Mutating a minibinder against a Streptomyces type VII secretion system-associated protein

Target sequence: MNDDSGTPATPAVPEPPEDIREAARQAPDHWFGMVDPAWDEAEGPPPDWAVIGRWRSDATGEIVEWQENDTYRPSPAALGWAPPTDPADHAVQRAATGYGRPEDVVRALVGGELAVHVRPDGQVATAVTPEGTAVVPAFTAQPQVDAAGRLAYQVMPCRDVLGLLPPGHLLYLNPAGAVSLTVETQPLLDALSMAEDTV

Starting binder sequence: GNIELLEVIPVPYGFNLIVLHKEEVLLVFIKLPKPIEVKDEDEIEVELEMEGNEVEVRIRVKGREIIRKVTMPQ

Computed backbone of the complex, before any changes:
Amino acid sequence: MNDDSGTPATPAVPEPPEDIREAARQAPDHWFGMVDPAWDEAEGPPPDWAVIGRWRSDATGEIVEWQENDTYRPSPAALGWAPPTDPADHAVQRAATGYGRPEDVVRALVGGELAVHVRPDGQVATAVTPEGTAVVPAFTAQPQVDAAGRLAYQVMPCRDVLGLLPPGHLLYLNPAGAVSLTVETQPLLDALSMAEDTV
Amino acid sequence: GNIELLEVIPVPYGFNLIVLHKEEVLLVFIKLPKPIEVKDEDEIEVELEMEGNEVEVRIRVKGREIIRKVTMPQ
Repeated sequence: MNDDSGTPATPAVPEPPEDIREAARQAPDHWFGMVDPAWDEAEGPPPDWAVIGRWRSDATGEIVEWQENDTYRPSPAALGWAPPTDPADHAVQRAATGYGRPEDVVRALVGGELAVHVRPDGQVATAVTPEGTAVVPAFTAQPQVDAAGRLAYQVMPCRDVLGLLPPGHLLYLNPAGAVSLTVETQPLLDALSMAEDTV
Repeated sequence: GNIELLEVIPVPYGFNLIVLHKEEVLLVFIKLPKPIEVKDEDEIEVELEMEGNEVEVRIRVKGREIIRKVTMPQ
């Protein structure tokens, strides 16, 4: 008699948080959204893709159902990614998941340094993304360089890296990290020019 | 054209391949959605098959098979 009164293989509905249970007692026959904590409420109401799922209350105010959101786009933490290695990697992880803006990446890069692989002749190493984009790999922090293996590299200001890019190449940040990001050079050049022009 | 694998570098979220293509040495990045732990004793088999400007990358490691398509520059 193994199966009739409590099949352990049936997935358990997760326990609703206490604030959801309290809300359900006040609003029977309702759906309550669970928003990814990485959504910044200062940006406005959470979009549908930031909702992890929904709880349903019944007529008595009891939680009786959980429904996963099939369009949910997980944050870096929800994906279980390693913590960012530095502020620029933080911006990269958020931009790549839609929880941050590409402009935050530019802001984090323009005042800082990047590591780039160098060839024996002193030129920067080049790469191709899976989509066929010509790029120069660049690393925002030492742990990112260390994770990429034992290739020769130099650390230099972002503006100097931009000056070494072969024609048509973009930056490719943190190829060995949890996520990598292709960054177009024009926004970086624009940001560098604006900093010089504020004098 | 021809493509030749020069080196496979396992990284926490995938593999960085060093290839020779049209007399140029390039890096090719293969990313996985979850980290993979590859130890020195693990065998890594990589096969590259090129059709036109697309390369099919097939990696076998730790009983897993990973297949990716990569577009190469013209």

All structures and binding outcomes here are computer predictions, not measurements.

Problem: Binder Tyr13, in a loop, rests against target Gly177 and Ala178. Binder Thr71, in a strand, forms a backbone hydrogen bond with target Pro130 and touches Gly132. What does Y13F+T71D do?

Solution: It is predicted to diminish binding. Phe13 only grazes target Trp81 and Ala178, and Asp71 grazes Val128. The binder shifts and, despite some new contacts, loses its backbone bonds to target Thr126, Val128 and Pro130, which probably explains the decline.

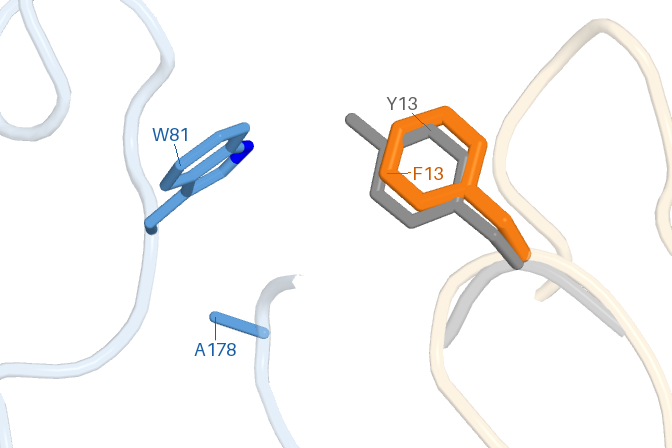
Y13F near target Trp81 and Ala178, with the old binder laid onto the new pose (old side chain gray, new one orange, target residues blue). Here and below, any dashes link polar atoms that lie close in one sampled model; the text follows the consensus of the predictions, so the two can differ.

Problem: Binder Phe29, in a strand, sits against target Ala127, Pro137, Tyr172 and Pro175, while the binder's loop residue Pro73 touches target Val128. How does F29M+P73G fare?

Solution: Predicted binding is greatly diminished, and the binder cannot be placed reliably. Flexible methionine may fill this largely nonpolar patch less well than a flat ring, and glycine may loosen the binder's tail.

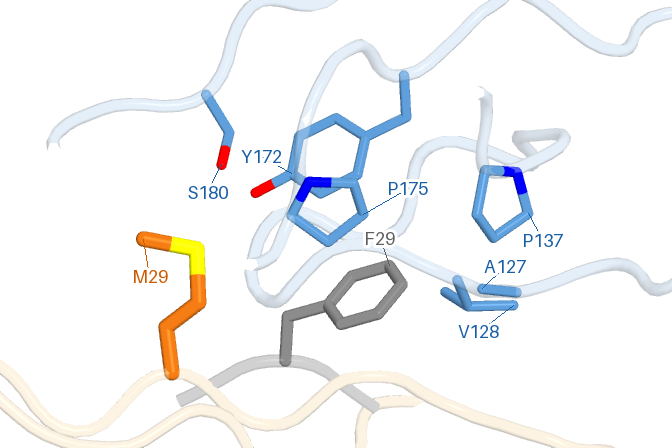
F29M with target Ala127, Pro137, Tyr172 and Pro175.

Problem: Binder Pro12, in a loop, leans on target Ala147. What happens when it changes along with Phe29, in P12M+F29I?

Solution: The mutant is predicted to diminish binding sharply, leaving its position uncertain. Isoleucine is hydrophobic but lacks the ring's broad face, and losing proline may relax the loop.

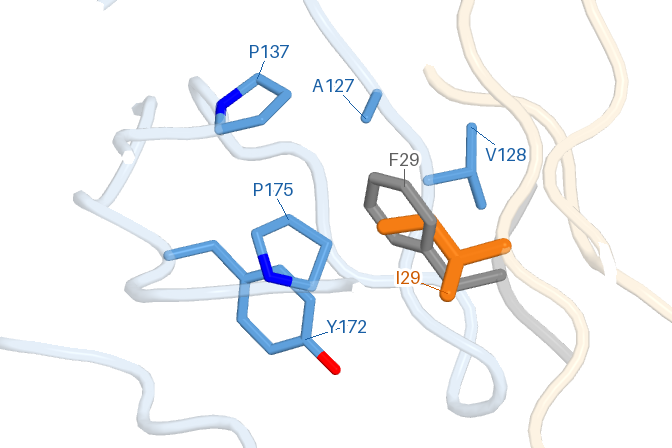
F29I with target Ala127, Pro137, Tyr172 and Pro175.

Problem: Binder Leu27 touches target Ala127 and makes backbone hydrogen bonds with Thr126 and Val128. On the same binder strand, Lys31 hydrogen-bonds to target Ser180 and the backbone of Pro175 and Gly177. What follows from L27I+K31V?

Solution: Binding is predicted to diminish, and no dependable arrangement emerges. Both new residues suit strands, but valine cannot donate the hydrogen bonds of lysine's amino group, a plausible cost.

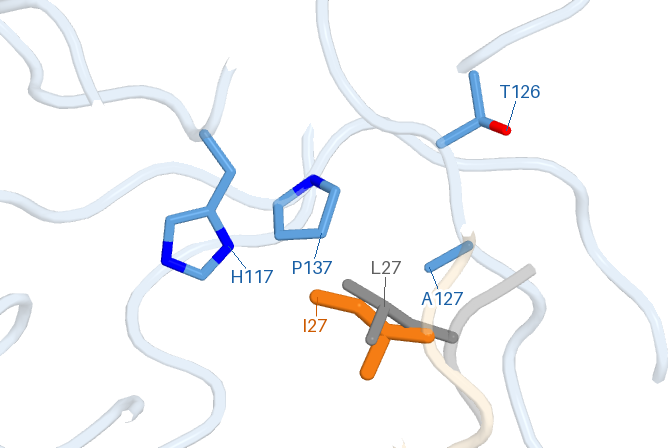
L27I with target His117, Thr126, Ala127 and Pro137.

Problem: The binder's strand residue Leu26 brushes target Thr126, and its loop residue Met72 lies against target Val128. What is the effect of L26R+M72R?

Solution: The pair is predicted to diminish binding severely, with no trustworthy complex. Long, charged side chains may be poor replacements for hydrophobic ones beside the target strand.

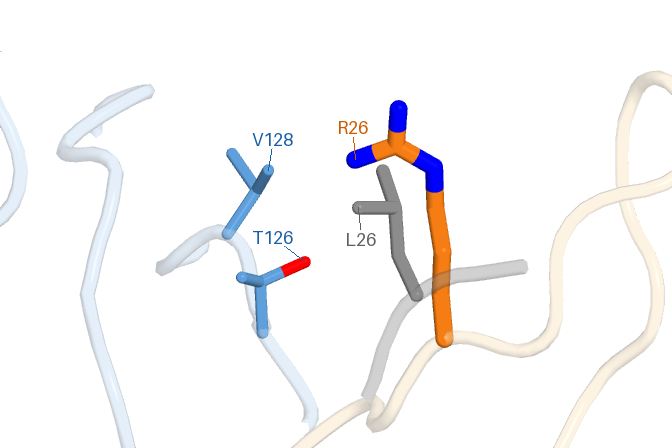
L26R with target Thr126 and Val128.

Problem: Binder Phe29 covers the target patch around Tyr172, and binder Lys31 bonds to the target loop carrying Pro175. How does F29V+K31I compare?

Solution: Predicted binding diminishes steeply, and the placement is unresolved. The ring and the amino group disappear together, probably costing both packing and hydrogen bonds.

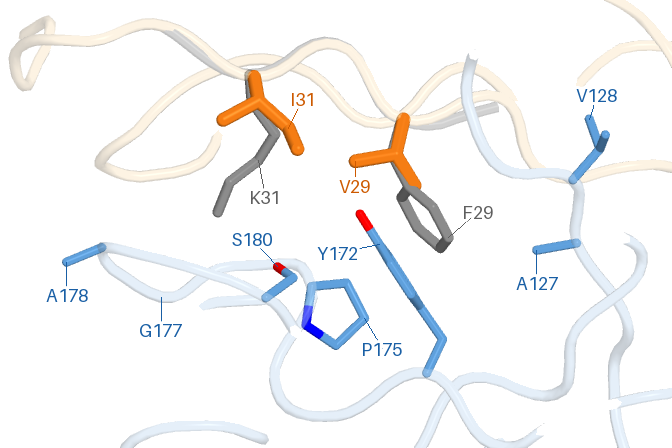
F29V+K31I laid onto the earlier design's pose, with target Ala127, Tyr172, Pro175, Gly177 and Ser180.

Problem: Binder Tyr13 meets target Gly177 and Ala178, and binder Thr71 pairs with target Pro130. What about Y13V+T71H?

Solution: This mutant is predicted to diminish binding greatly and has no credible docked position. Valine may be too short to reach the target loop, though histidine could also contribute.

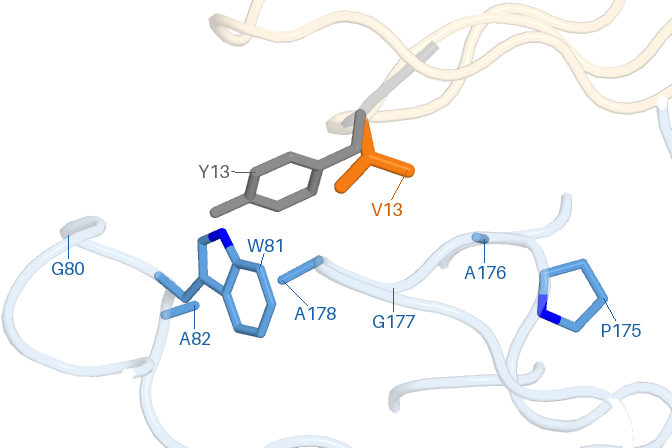
Y13V laid onto the earlier design's pose, with target Trp81, Gly177 and Ala178.

Problem: Binder Phe29 and Lys31 both contact target Pro175, through packing and a hydrogen bond respectively. What does F29Y+K31S do?

Solution: A large drop in binding is predicted, with no reliable geometry. Tyrosine keeps the ring but adds a hydroxyl that may not fit, while serine probably cannot reach lysine's partners.

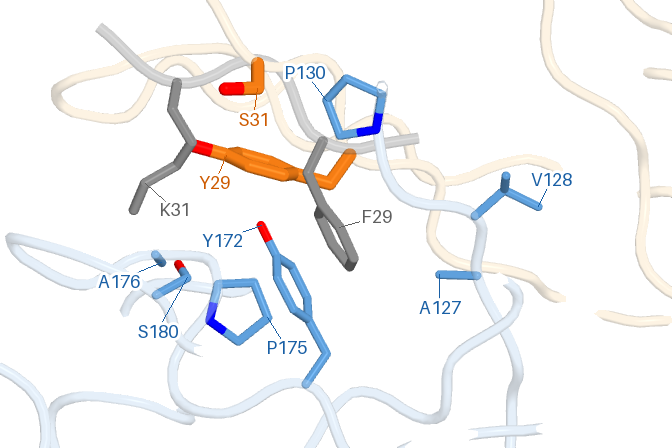
F29Y+K31S with target Ala127, Tyr172, Pro175 and Ser180.

Problem: Binder Asn16, in a strand, lightly contacts target Ala148 and Pro175, and binder Tyr13 lies on target Gly177 and Ala178. How does Y13R+N16D fare?

Solution: It is predicted to diminish binding heavily, and where the binder sits is unclear. Two new charges face mostly nonpolar surface, which may offer little in exchange for the water they shed.

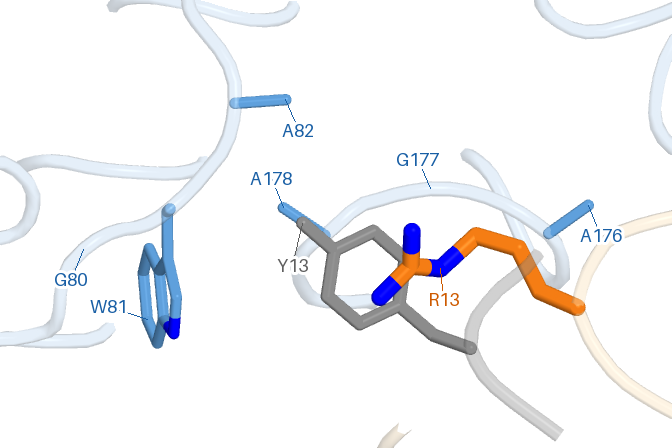
Y13R with target Trp81, Ala176, Gly177 and Ala178.

Problem: Binder Leu27 touches target Ala127 and pairs with Thr126 and Val128, while binder Thr71 pairs with target Pro130 and touches Gly132. What results from L27Q+T71K?

Solution: The mutant is predicted to boost binding greatly and becomes the best design so far, so later mutants carry both mutations. The backbone bonds survive. Gln27 adds a hydrogen bond to target His117, and Lys71 lies against target Glu131. Binder Ile9 now meets target Leu151, and binder Glu24 forms a salt bridge with target Arg119. Glutamine's amide and lysine's positive charge plausibly suit their new neighbors, but their contributions cannot be separated.

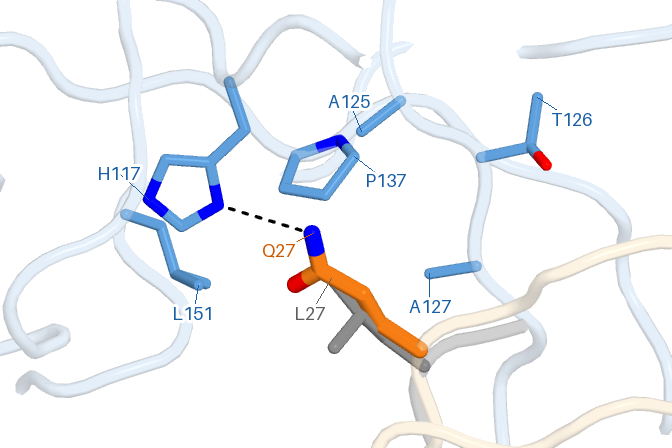
L27Q with target His117, Thr126, Ala127 and Pro137.

Problem: The binder's loop residues Glu23 and Pro33 make no lasting contact with the target. What does E23D+P33K do to the best design so far?

Solution: Predicted binding is essentially unchanged, and the mutations are not kept. Neither new residue engages the target consistently, which likely explains the tolerance.

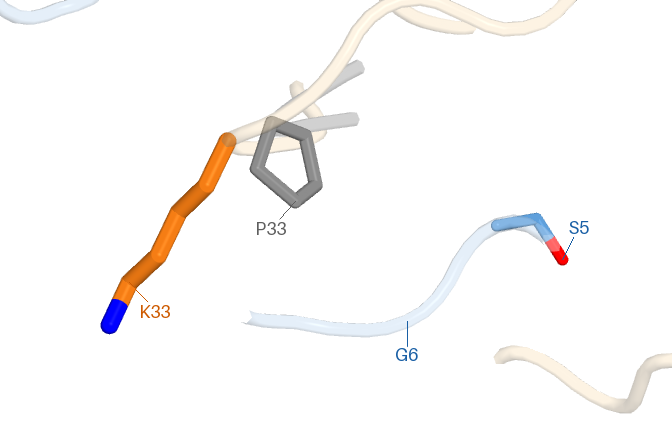
P33K with target Ser5 and Gly6.

Problem: Binder Tyr13 touches target Gly177 and Ala178, and binder Phe29 spans target Ala127, Pro137, Tyr172 and Pro175. What is expected of Y13F+F29N?

Solution: Binding is predicted to diminish sharply. Phe13 keeps both contacts and adds target Trp81, whereas Asn29 retains only Tyr172. That points to the small, polar asparagine as the likelier cause, although both Y13F mutants fall short.

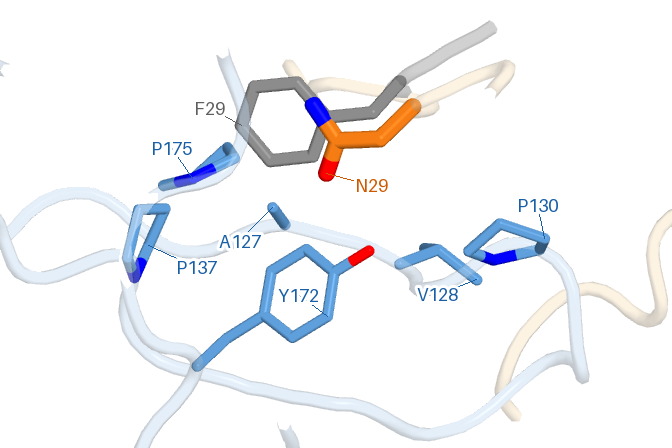
F29N with target Ala127, Pro137, Tyr172 and Pro175.

Problem: Binder Val25 skims target Arg119 and Thr126, on the same strand as Phe29 with its nonpolar contacts. How does V25G+F29G fare?

Solution: The pair is predicted to diminish binding drastically, with no convincing placement. Glycine leaves nothing to cover the patch, and two glycines may destabilize the strand.

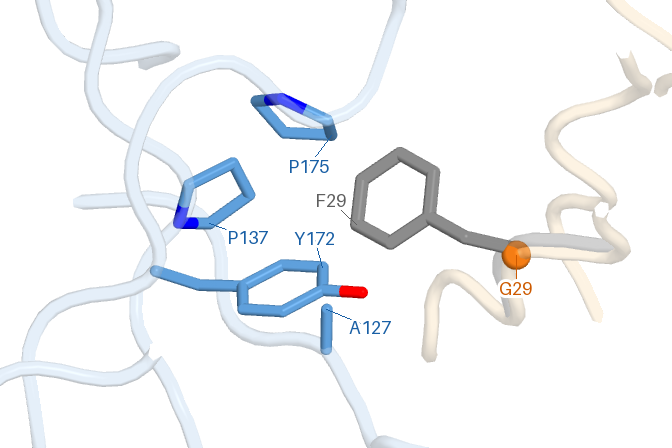
F29G laid onto the earlier design's pose, with target Ala127, Pro137, Tyr172 and Pro175.

Problem: In the best design so far, binder Leu26 rests on target Thr126, and binder Lys71 pairs with target Pro130 and touches Glu131. What does L26G+K71F do?

Solution: It is predicted to diminish binding. Gly26 hardly reaches Thr126, and the salt bridge to target Arg119 disappears. Phe71 keeps both contacts and adds a backbone bond to target Gly132. Lost packing at 26 or lost charge beside Glu131 may outweigh that addition.

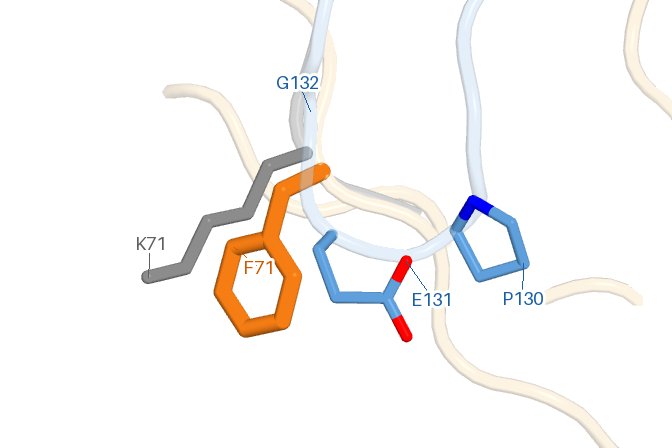
K71F with target Pro130, Glu131 and Gly132.

Problem: Binder Asn16 grazes target His117, Ala148 and Leu151, and its strand neighbor Ile18 grazes the same leucine. What comes of N16S+I18N?

Solution: Diminished binding is predicted. Ser16 loses regular contact with the target, while Asn18 still brushes Leu151. The contacts change little, but a shorter side chain at 16 and a polar one at 18 may cover that leucine less well.

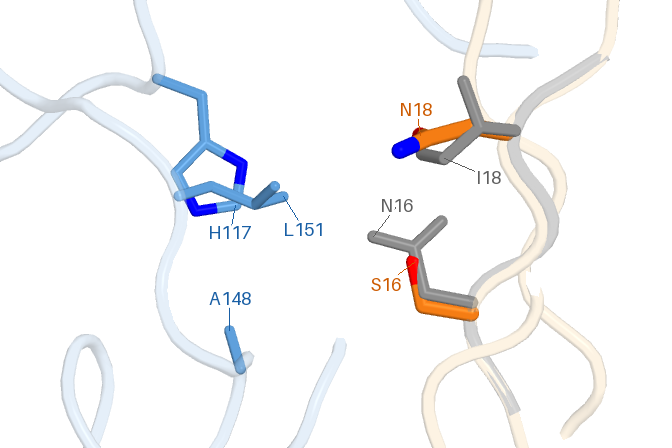
N16S+I18N with target His117, Ala148 and Leu151.

Problem: Binder Phe29 fills the patch by target Tyr172, and binder Lys71 sits beside target Glu131. How does F29H+K71F compare?

Solution: The mutant is predicted to diminish binding. His29 holds target Tyr172 and Pro175 but loses Ala127 and Pro137. Phe71 touches target Val128 and Pro130 without the backbone bond. The Arg119 salt bridge and binder Pro73's contact with Val128 also vanish. A smaller, more polar ring may only partly replace phenylalanine, though K71F could share the blame.

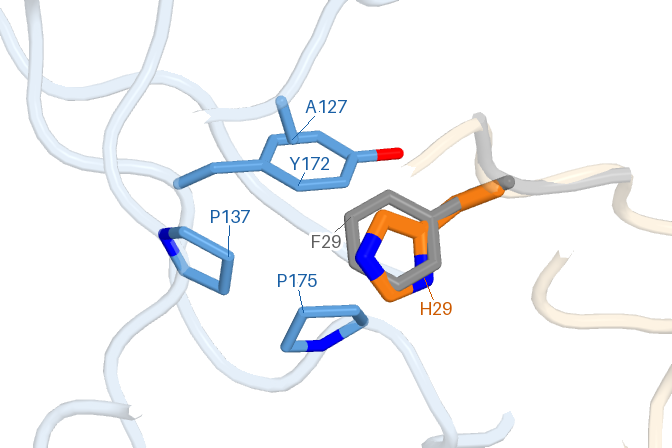
F29H with target Ala127, Pro137, Tyr172 and Pro175.

Problem: Binder Asn16 lightly touches target His117, Ala148 and Leu151, while the binder's strand residue Glu49 has no consistent target partner. What does N16L+E49D do?

Solution: It is predicted to boost binding, and both mutations are kept. Leu16 grazes the same three residues, and Asp49 remains out of regular contact. Binder Ile18 now settles against target Leu151 and binder Gln27 against His117, although the Arg119 salt bridge is lost. Leucine may encourage closer nonpolar packing here, but it is not tested alone.

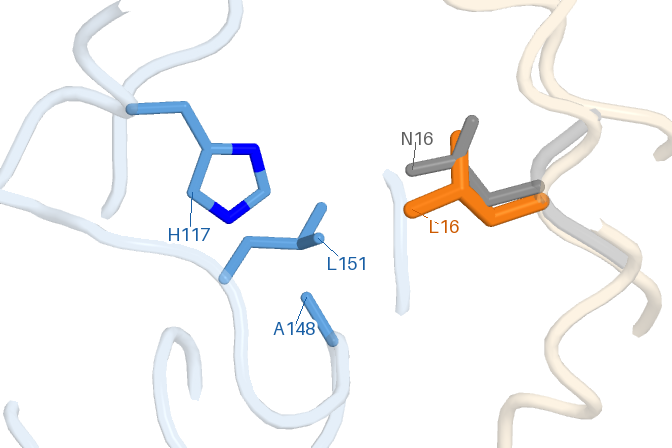
N16L with target His117, Ala148 and Leu151.

That mutant is the best overall, differing from the start by N16L+L27Q+E49D+T71K. Its interface is modelled with confidence, and its predicted binding is far better than the starting design's.

Final binder sequence: GNIELLEVIPVPYGFLLIVLHKEEVLQVFIKLPKPIEVKDEDEIEVELDMEGNEVEVRIRVKGREIIRKVKMPQ

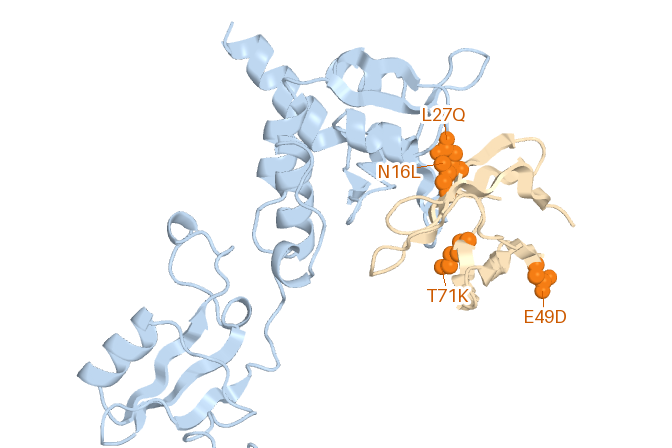
The final complex, with the target pale blue, the binder pale orange and side chains that differ from the start as orange spheres.

Because every mutant changes two residues, preferences at single positions remain inferences. The predictions favor a binder that keeps backbone hydrogen bonds from position 27 to target Thr126 and Val128, and from position 71 to target Pro130. Glutamine at 27 adds a bond to target His117, and lysine at 71 puts a positive charge near target Glu131.

They also favor phenylalanine at binder position 29, against target Pro137, Tyr172 and Pro175, and lysine at 31, bonding to the target loop from Pro175 to Ser180. Binder Tyr13 covers target Gly177 and Ala178 and, in the final design, hydrogen-bonds to the backbone of target Ala82. Every mutant that replaces one of these three binder residues has diminished predicted binding.

Around them, nonpolar side chains are favored: binder Ile9, Leu16 and Ile18 near target Leu151, Val11 and Pro12 by target Ala148 and Ala147, Leu26 on target Thr126, Val70 on target Pro130, and Met72 and Pro73 on target Val128. Binder positions 23 and 33 appear tolerant, and the salt bridge to target Arg119 appears dispensable. The predictions argue against glycine in the contacting strand, new charges against nonpolar surface, and changes that disturb the backbone pairing.